Mutating a minibinder against TsaE

The target is the bacterial tRNA threonylcarbamoyladenosine biosynthesis protein TsaE.

Target sequence: MSSEGNITVIESFSADDTHALGVTLGQQAKPGDVCTLVGDLGVGKTVLTQGIAEGLGITEPINSPTFTIVQVYEEGRLPFYHFDVYRIGDIEEMDEIGYEDYFYGDGLTMIEWANLIEEILPKKRKEITIEKDLEKGFDYRKITIKEVL

Starting binder, 73 residues: QNYTPAQRRIIRDFIDEFYEFLRDNGEYEAAEELQRLKEMLERGDENFEAKMYAFLRRHEDLANDYYEWRRNQ

The two are predicted to dock like this:
């Protein structure tokens, strides 16, 4: 029996639109929420993530933790656990970092490149996909939010 | 910077493997730069993280080549 959550499609026509969506998501986040973020390099994942951090009340700069795997931000109303798993070559690296304490903790977890670790993702999550469509303009992004479980 | 022991081990392993990748591909200047960054990590230099991100930004194409290579191992 498939468990299909809601699917929301949001059109963004600028970095500001993408950032504003992020702010809304950060303002709405609940303790223990897990969001995955998928899209090609340069599609706008960082812009969305910066918006989410702002929506949480985080004022320090947000950078993808490409070599550290996870970065924790405790400034905002929830802990923000930002993962970038792009360089993971072996799923056991996630065990070494202690991912379960974050995925099943009390903060908002955001996972970039989560498709690379599908087998360990929490069943309950939001999957966010950002795609370009050049027929609709260089700055256009189609942002799909799928609630899973 | 306040890395956990696991993060420090993972960062060290990443640097070591990336260093060998750079040398294997003839990128000797980048490899030497990365080795100096490792020295900063090992002595606990507070500027390590900022300089490591700057290095990855300056060598974005090399880093992406390494990540792709690693996934195909």
């Amino acid at each position: 029996m498939s468990s299909e959550g809601n699917i929301t499609v949001i059109e963004s026509f600028s970095a500001d639109d993408t950032h504003a969506l992020g702010v809304t998501l950060g303002q709405q986040a609940k303790p223990g929420d897990v969001c995955t973020l998928v899209g090609d390099l340069g599609v706008g994942k960082t812009v969305l993530t910066q918006g989410i951090a702002e929506g949480l009340g985080i004022t320090e700069p947000i950078n993808s933790p490409t070599f550290t795997i996870v970065q924790v931000y405790e400034e905002g109303r929830l802990p923000f656990y930002h993962f970038d798993v792009y360089r993971i070559g072996d799923i056991e690296e996630m065990d070494e970092i202690g991912y379960e304490d974050y995925f099943y903790g009390d903060g908002l977890t955001m996972i970039e490149w989560a498709n690379l670790i599908e087998e360990i993702l929490p069943k309950k999550r939001k999957e966010i996909t950002i795609e370009k469509d050049l027929e609709k303009g260089f700055d256009y992004r189609k942002i799909t939010i799928k609630e899973v479980l | 910077q306040n890395y956990t022991p696991a993060q420090r081990r993972i960062i060290r392993d990443f640097i070591d493997e990336f260093y060998e990748f750079l040398r294997d591909n003839g990128e000797y200047e980048a490899a030497e730069e990365l080795q100096r960054l490792k020295e900063m990590l090992e002595r606990g230099d507070e500027n390590f993280e900022a300089k490591m991100y700057a290095f990855l930004r300056r060598h974005e194409d090399l880093a992406n080549d390494y990540y792709e290579w690693r996934r195909n191992q």

All structures and effects described here were computed by modelling and comparing complexes, and none was measured.

1. I11M, F14K and R71G together were predicted to impair binding. In the parent, here the starting binder, I11 and F14 in helix 1 lay against target F67, and R71 in helix 4 hydrogen-bonded to target Y86. The variant could not be placed reliably. Putting a charge beside a hydrophobic ring and a glycine in a helix were both plausible costs, but their effects could not be separated.

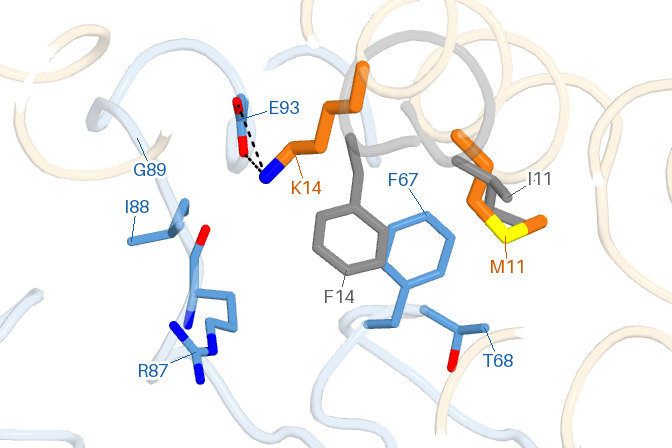
F14K and I11M near target F67, T68 and R87, with old side chains in gray, new ones in orange and target residues in blue. In every panel, a dashed line is a polar contact in that particular model; the discussion ignores those that don't recur across predictions.

2. R70W, in helix 4, was predicted to improve binding and became the parent. The arginine had formed a salt bridge with target E93, but it also sat close to the like charge of target R87. Tryptophan packed against R87 instead, probably replacing repulsion with the favorable contact an aromatic ring can make with a cation.

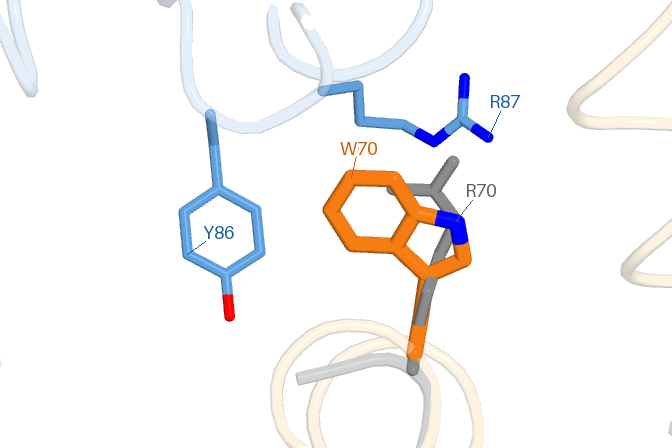
R70W beside target Y86 and R87, with the old binder laid onto the new pose.

3. Combining E17M, E49D and R71E greatly impaired predicted binding. The parent's E17 had paired with target R87, E49 had hydrogen-bonded to target Q71, and R71 had touched target Y86 and L116. No dependable pose emerged. Methionine could not keep the salt bridge, though the shortened acid or the reversed charge may also have mattered.

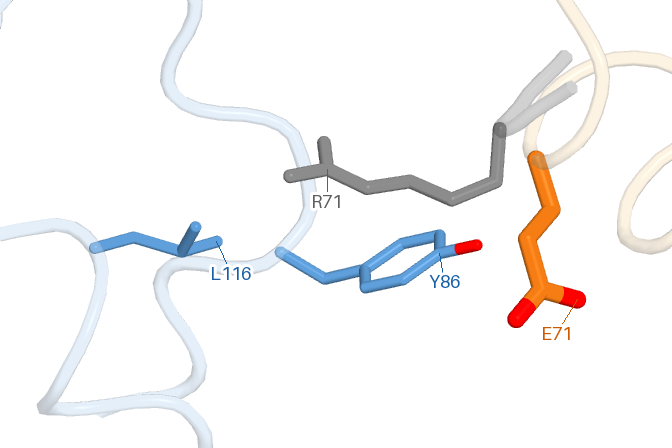
R71E near target Y86 and L116, with the variant laid onto the parent's pose.

4. Y67R alone was predicted to impair binding. This helix 4 position traded contact with target T66 for packing and a backbone hydrogen bond with target Y86. Meanwhile, binder Y53 lost its hydrogen bond to target Q71. These mixed changes did not clearly explain the result.

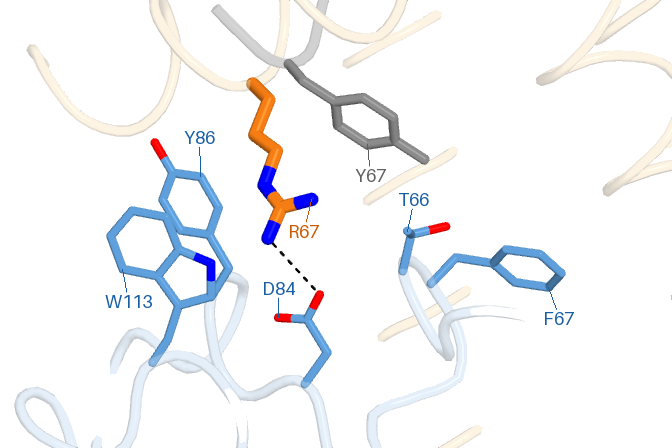
Y67R among target T66, D84, Y86 and W113.

5. With A63H, N64D and R71L, all in helix 4, predicted binding improved, and the variant became the parent. Positions 63 and 64 made no lasting target contact before or after. Leucine gave up the arginine's hydrogen bond to the backbone of target Y86 but packed against that residue and target L41, while binder Y66 gained a hydrogen bond to target R87. A nonpolar side chain plausibly suited the patch around L41 and Y86, although R71L was not tested alone.

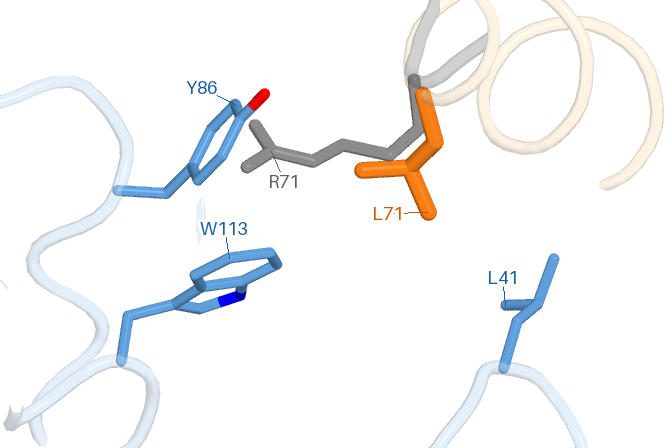
R71L with target L41, Y86 and W113, the old binder laid onto the new pose.

6. Q7R, in helix 1, was predicted to impair binding severely. Glutamine had hydrogen-bonded to the backbone of target T68 and rested against target I69 and I97. Arginine kept that bond and also reached the backbone of target V70, yet binder T4 lost target E96 and I97, and binder I10 lost target F67. The longer side chain may have displaced the helix, outweighing the added hydrogen bonding.

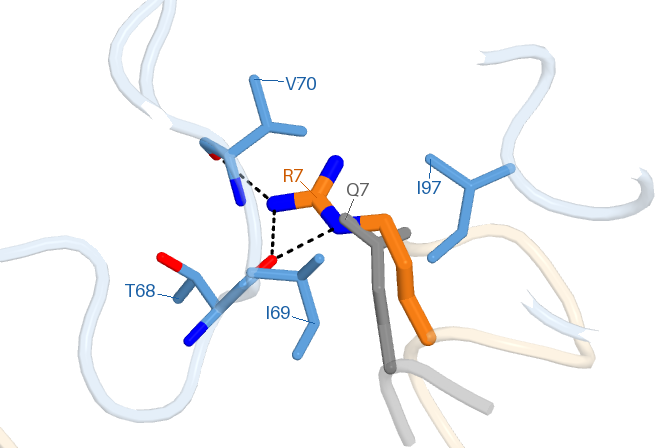
Q7R beside target T68, I69, V70 and I97.

7. The set Q7F, R9K and Y67Q also impaired predicted binding by a wide margin. Phenylalanine packed against target I69, V70 and I97 but could not hydrogen-bond to target T68. Lysine dropped the salt bridge R9 had made with target E93, and position 67 moved from target L41 to Y86. Binder T4 again lost its contacts, consistent with crowding at position 7, though the other mutations could share the blame.

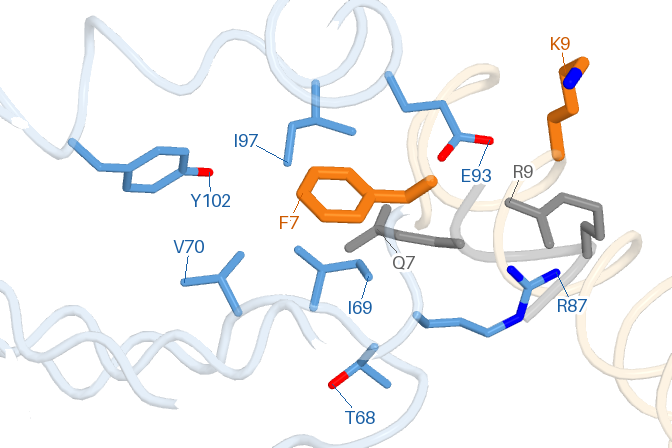
Q7F and R9K near target T68, I69, V70, E93 and I97.

8. For Y53T, in helix 3, the prediction was a large impairment of binding. The tyrosine had spanned target N63, S64, F67 and Q71, hydrogen-bonding to Q71 and the S64 backbone. With threonine there was no reliable placement, probably because such a short side chain could not cover that surface.

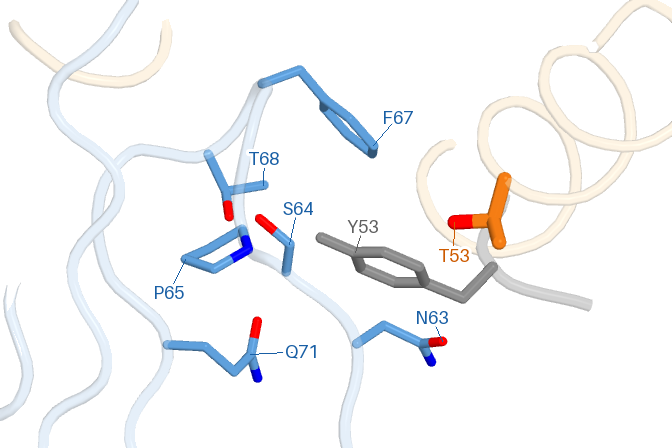
Y53T facing target N63, S64, F67 and Q71.

9. Y66G, in helix 4, was predicted to impair binding heavily. Tyrosine had hydrogen-bonded to target R87, and the variant's position on the target was uncertain. Glycine removed the whole side chain and tends to destabilize helices, so the loss could not be attributed to that hydrogen bond alone.

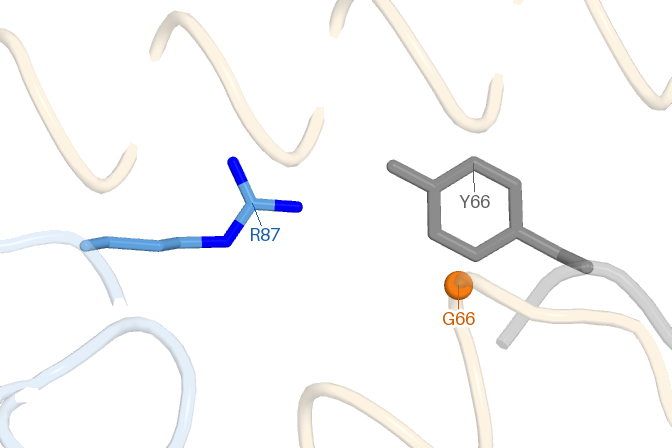
Y66G near target R87, with the variant laid onto the parent's pose.

10. Pairing I11A with Y66F left predicted binding greatly impaired. Alanine kept the isoleucine's contact with target F67 and added a hydrogen bond between their backbones. Phenylalanine, lacking the hydroxyl, lost the bond to target R87 and only grazed target Y86. Helix 1 also rearranged its contacts, with T4 leaving target E96 and I97. No single cause stood out.

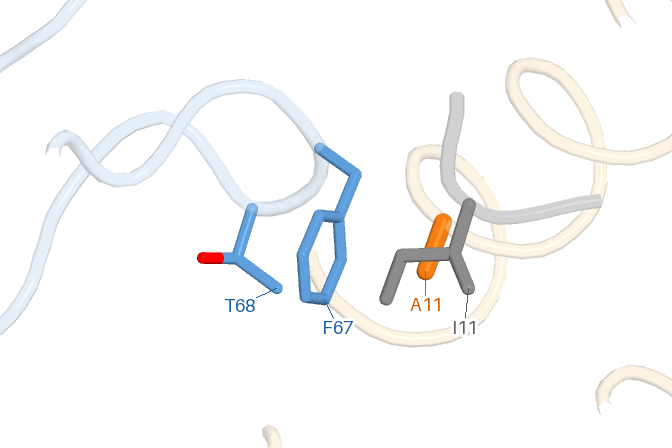
I11A beside target F67 and T68.

11. F14I with E68F was predicted to impair binding sharply. In the parent, F14 lay against target F67 and R87, while E68 in helix 4 touched target L41. The variant yielded no trustworthy pose. Isoleucine may have been a poor substitute for a flat ring between an aromatic residue and an arginine, but the added bulk at 68 was another candidate.

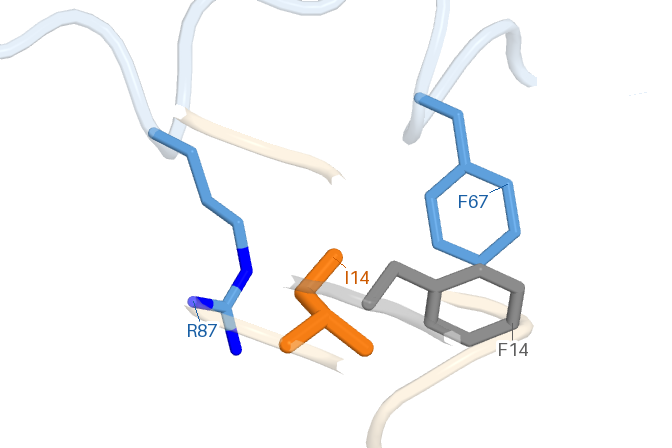
F14I with target F67 and R87.

12. Q7I, Y66F and W70F jointly caused a large impairment in predicted binding. They removed the groups that had hydrogen-bonded to target T68 and R87, and shrank the ring lying against target Y86 and R87. Without a reliable pose, the individual contributions remained unclear.

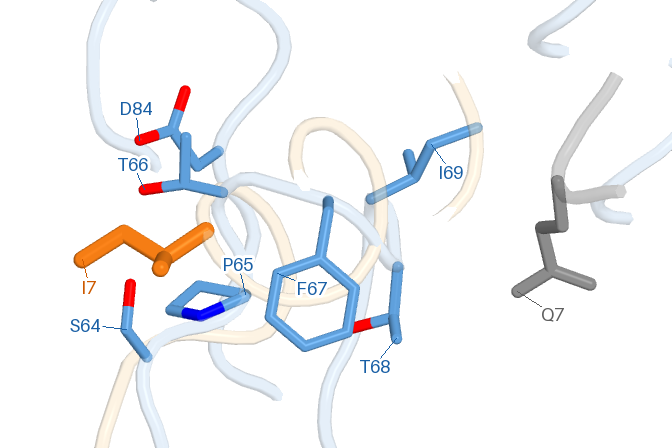
Q7I near target F67, T68 and I69, with the variant laid onto the parent's pose.

13. Y66D plus W70E was predicted to impair binding. Although acids might seem natural partners for target R87, aspartate hydrogen-bonded to target T46 instead, and glutamate kept none of the tryptophan's packing on target Y86 and R87. Binder L71 also lost Y86, while binder W69 met target S14 and A15. Helix 4 appeared to have moved to a less favorable surface once both rings were gone.

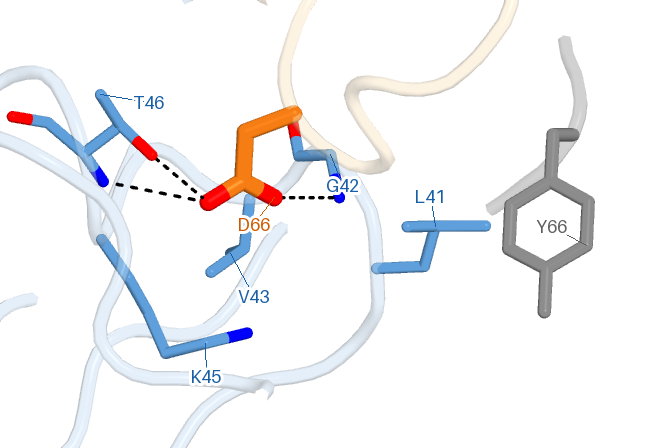
Y66D near target L41, K45 and T46, with the old binder laid onto the new pose.

14. E17D, Y66F and Y67R together improved predicted binding, giving a new parent. Aspartate kept the salt bridge to target R87 and added packing against it. F66 lost its hydrogen bond and only brushed target Y86 and R87, while R67 retained target L41 and gained Y86. Binder R9 also paired with target E96. Y67R had fared worse alone in trial 4, and Y66F had appeared in losing combinations, so either their effects depended on context or E17D compensated for them.

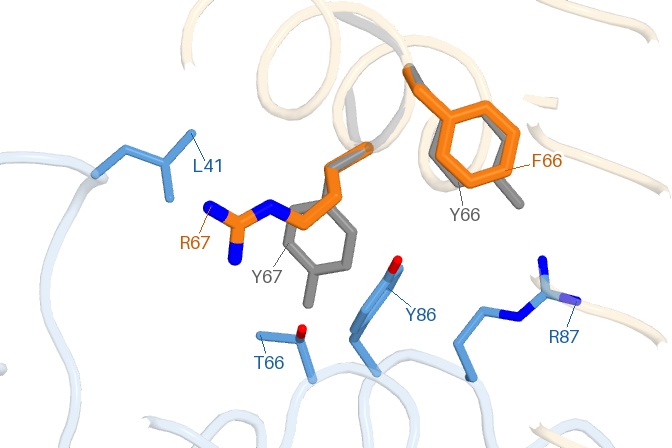
Y67R and Y66F among target L41, Y86 and R87, with the old binder laid onto the new pose.

15. Q7I with I11A was predicted to improve binding, and both were carried into the parent. Isoleucine at 7 replaced the hydrogen bond to target T68 with packing against it. Alanine at 11 gave up side-chain packing on target F67 and T68 but formed a backbone-to-backbone hydrogen bond with F67, and binder I10 gained contact with T68. The small residue may have let helix 1 settle closer to this loop. Each mutation had been part of a losing set earlier, so the benefit may have required the pairing or the updated parent.

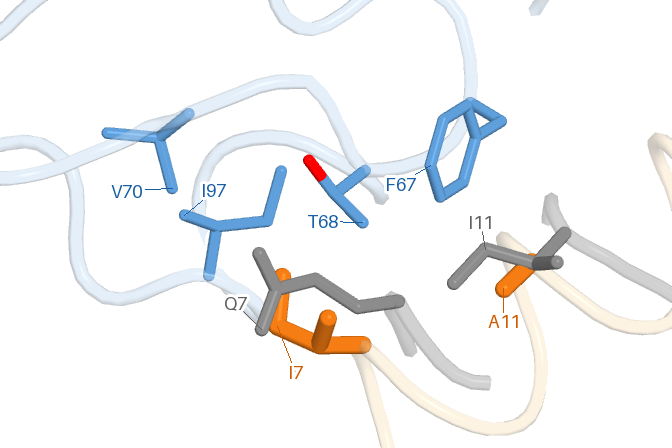
Q7I and I11A beside target F67, T68 and I97.

16. Predicted binding was impaired by I10M, Y53I and D64M together. Methionine at 10 kept target I69 and I97 but exchanged T68 for E93. Isoleucine at 53 preserved the contacts with target N63 and F67, whereas M64 only skimmed target L41, which aspartate had packed against. Binder D17 also stopped packing on target R87. Several modest losses of fit may have outweighed a new salt bridge between binder R67 and target D84.

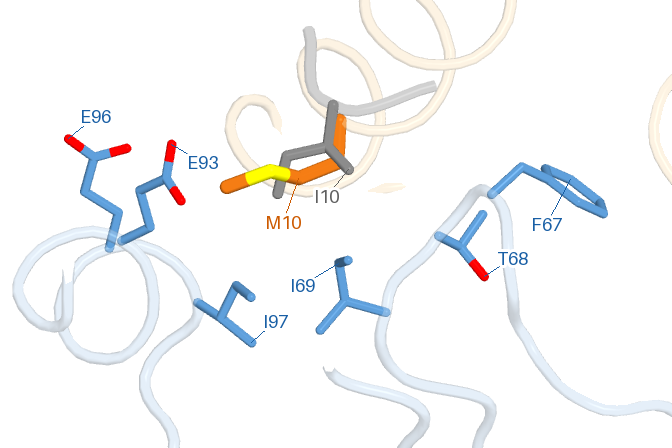
I10M among target T68, I69, E93 and I97.

17. R9N and F48H were predicted to impair binding substantially. R9 had formed a salt bridge with target E96, and F48 in helix 3 had packed against target F67. The variant had no convincing pose. Asparagine removed the charge and histidine made the ring more polar, and either could have been responsible.

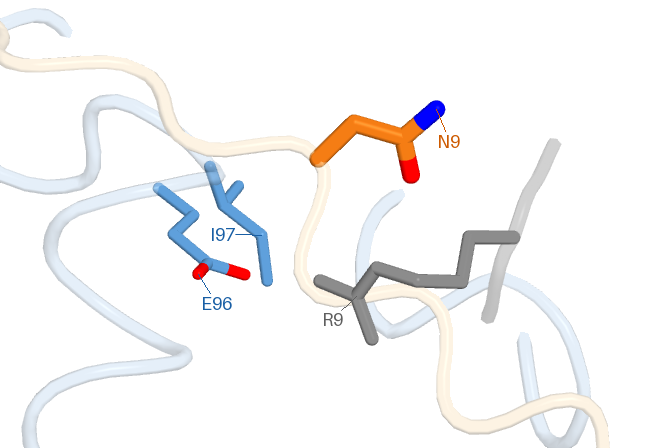
R9N near target E96 and I97, with the variant laid onto the parent's pose.

18. I10E with F48W led to a large predicted impairment of binding. I10 had nestled against target T68, I69 and I97, and F48 against target F67. The variant could not be positioned with confidence. Glutamate probably suited this largely nonpolar spot poorly, especially with target acids nearby, and tryptophan may have crowded F67.

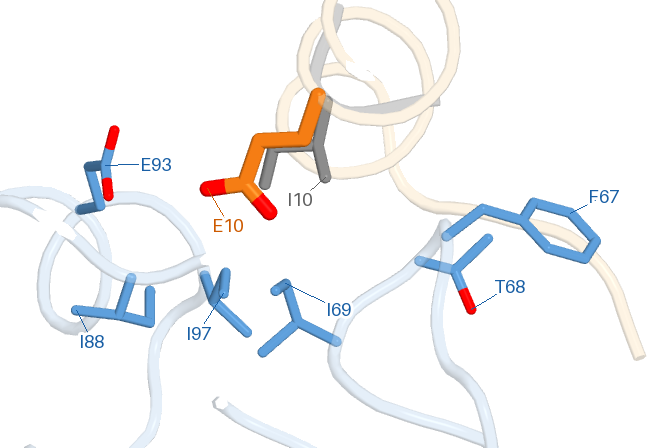
I10E near target T68, I69, E93 and I97, with the variant laid onto the parent's pose.

The best design overall came from trial 15 and carried Q7I, I11A, E17D, A63H, N64D, Y66F, Y67R, R70W and R71L. Its interface was modelled with confidence, and it was predicted to bind far better than the starting binder.

Final sequence: QNYTPAIRRIARDFIDDFYEFLRDNGEYEAAEELQRLKEMLERGDENFEAKMYAFLRRHEDLHDDFREWWLNQ

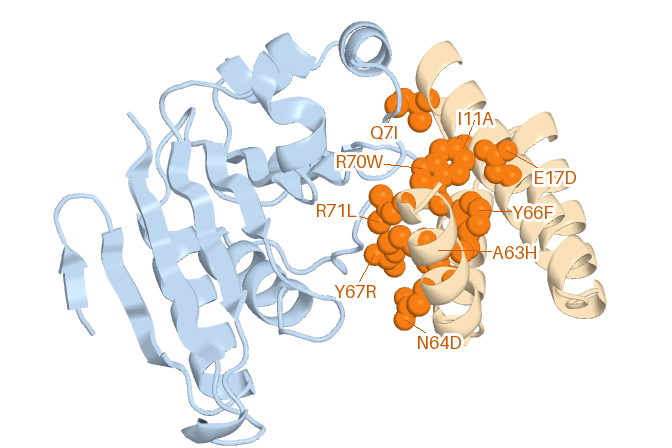
The final complex, with the target in pale blue, the binder in pale orange and side chains that differ from the start as orange spheres.

The predictions favor a binder that surrounds target F67 with hydrophobic side chains, here F14, F48, M52, Y53 and L56. Along target T68, I69 and I97, they favor isoleucines at binder positions 7 and 10, combined with a small alanine at 11 whose backbone can meet that of F67. Target R87 appears best served by an acid at binder 17 and aromatic rings at 14 and 70. Binder R67, W70 and L71 cover target Y86, and binder R9 supplies a positive partner for target E96.

The clearest things to avoid, each tested alone, are arginine at binder 70 or 7, threonine at 53 and glycine at 66. Charges at 10 or 14, acids at 66 and 70, and replacements for F48 also look unfavorable, but were tried only in combinations. Close packing generally seems more useful on this surface than extra hydrogen bonds, and a mutation that loses in one setting can still belong to a better design in another.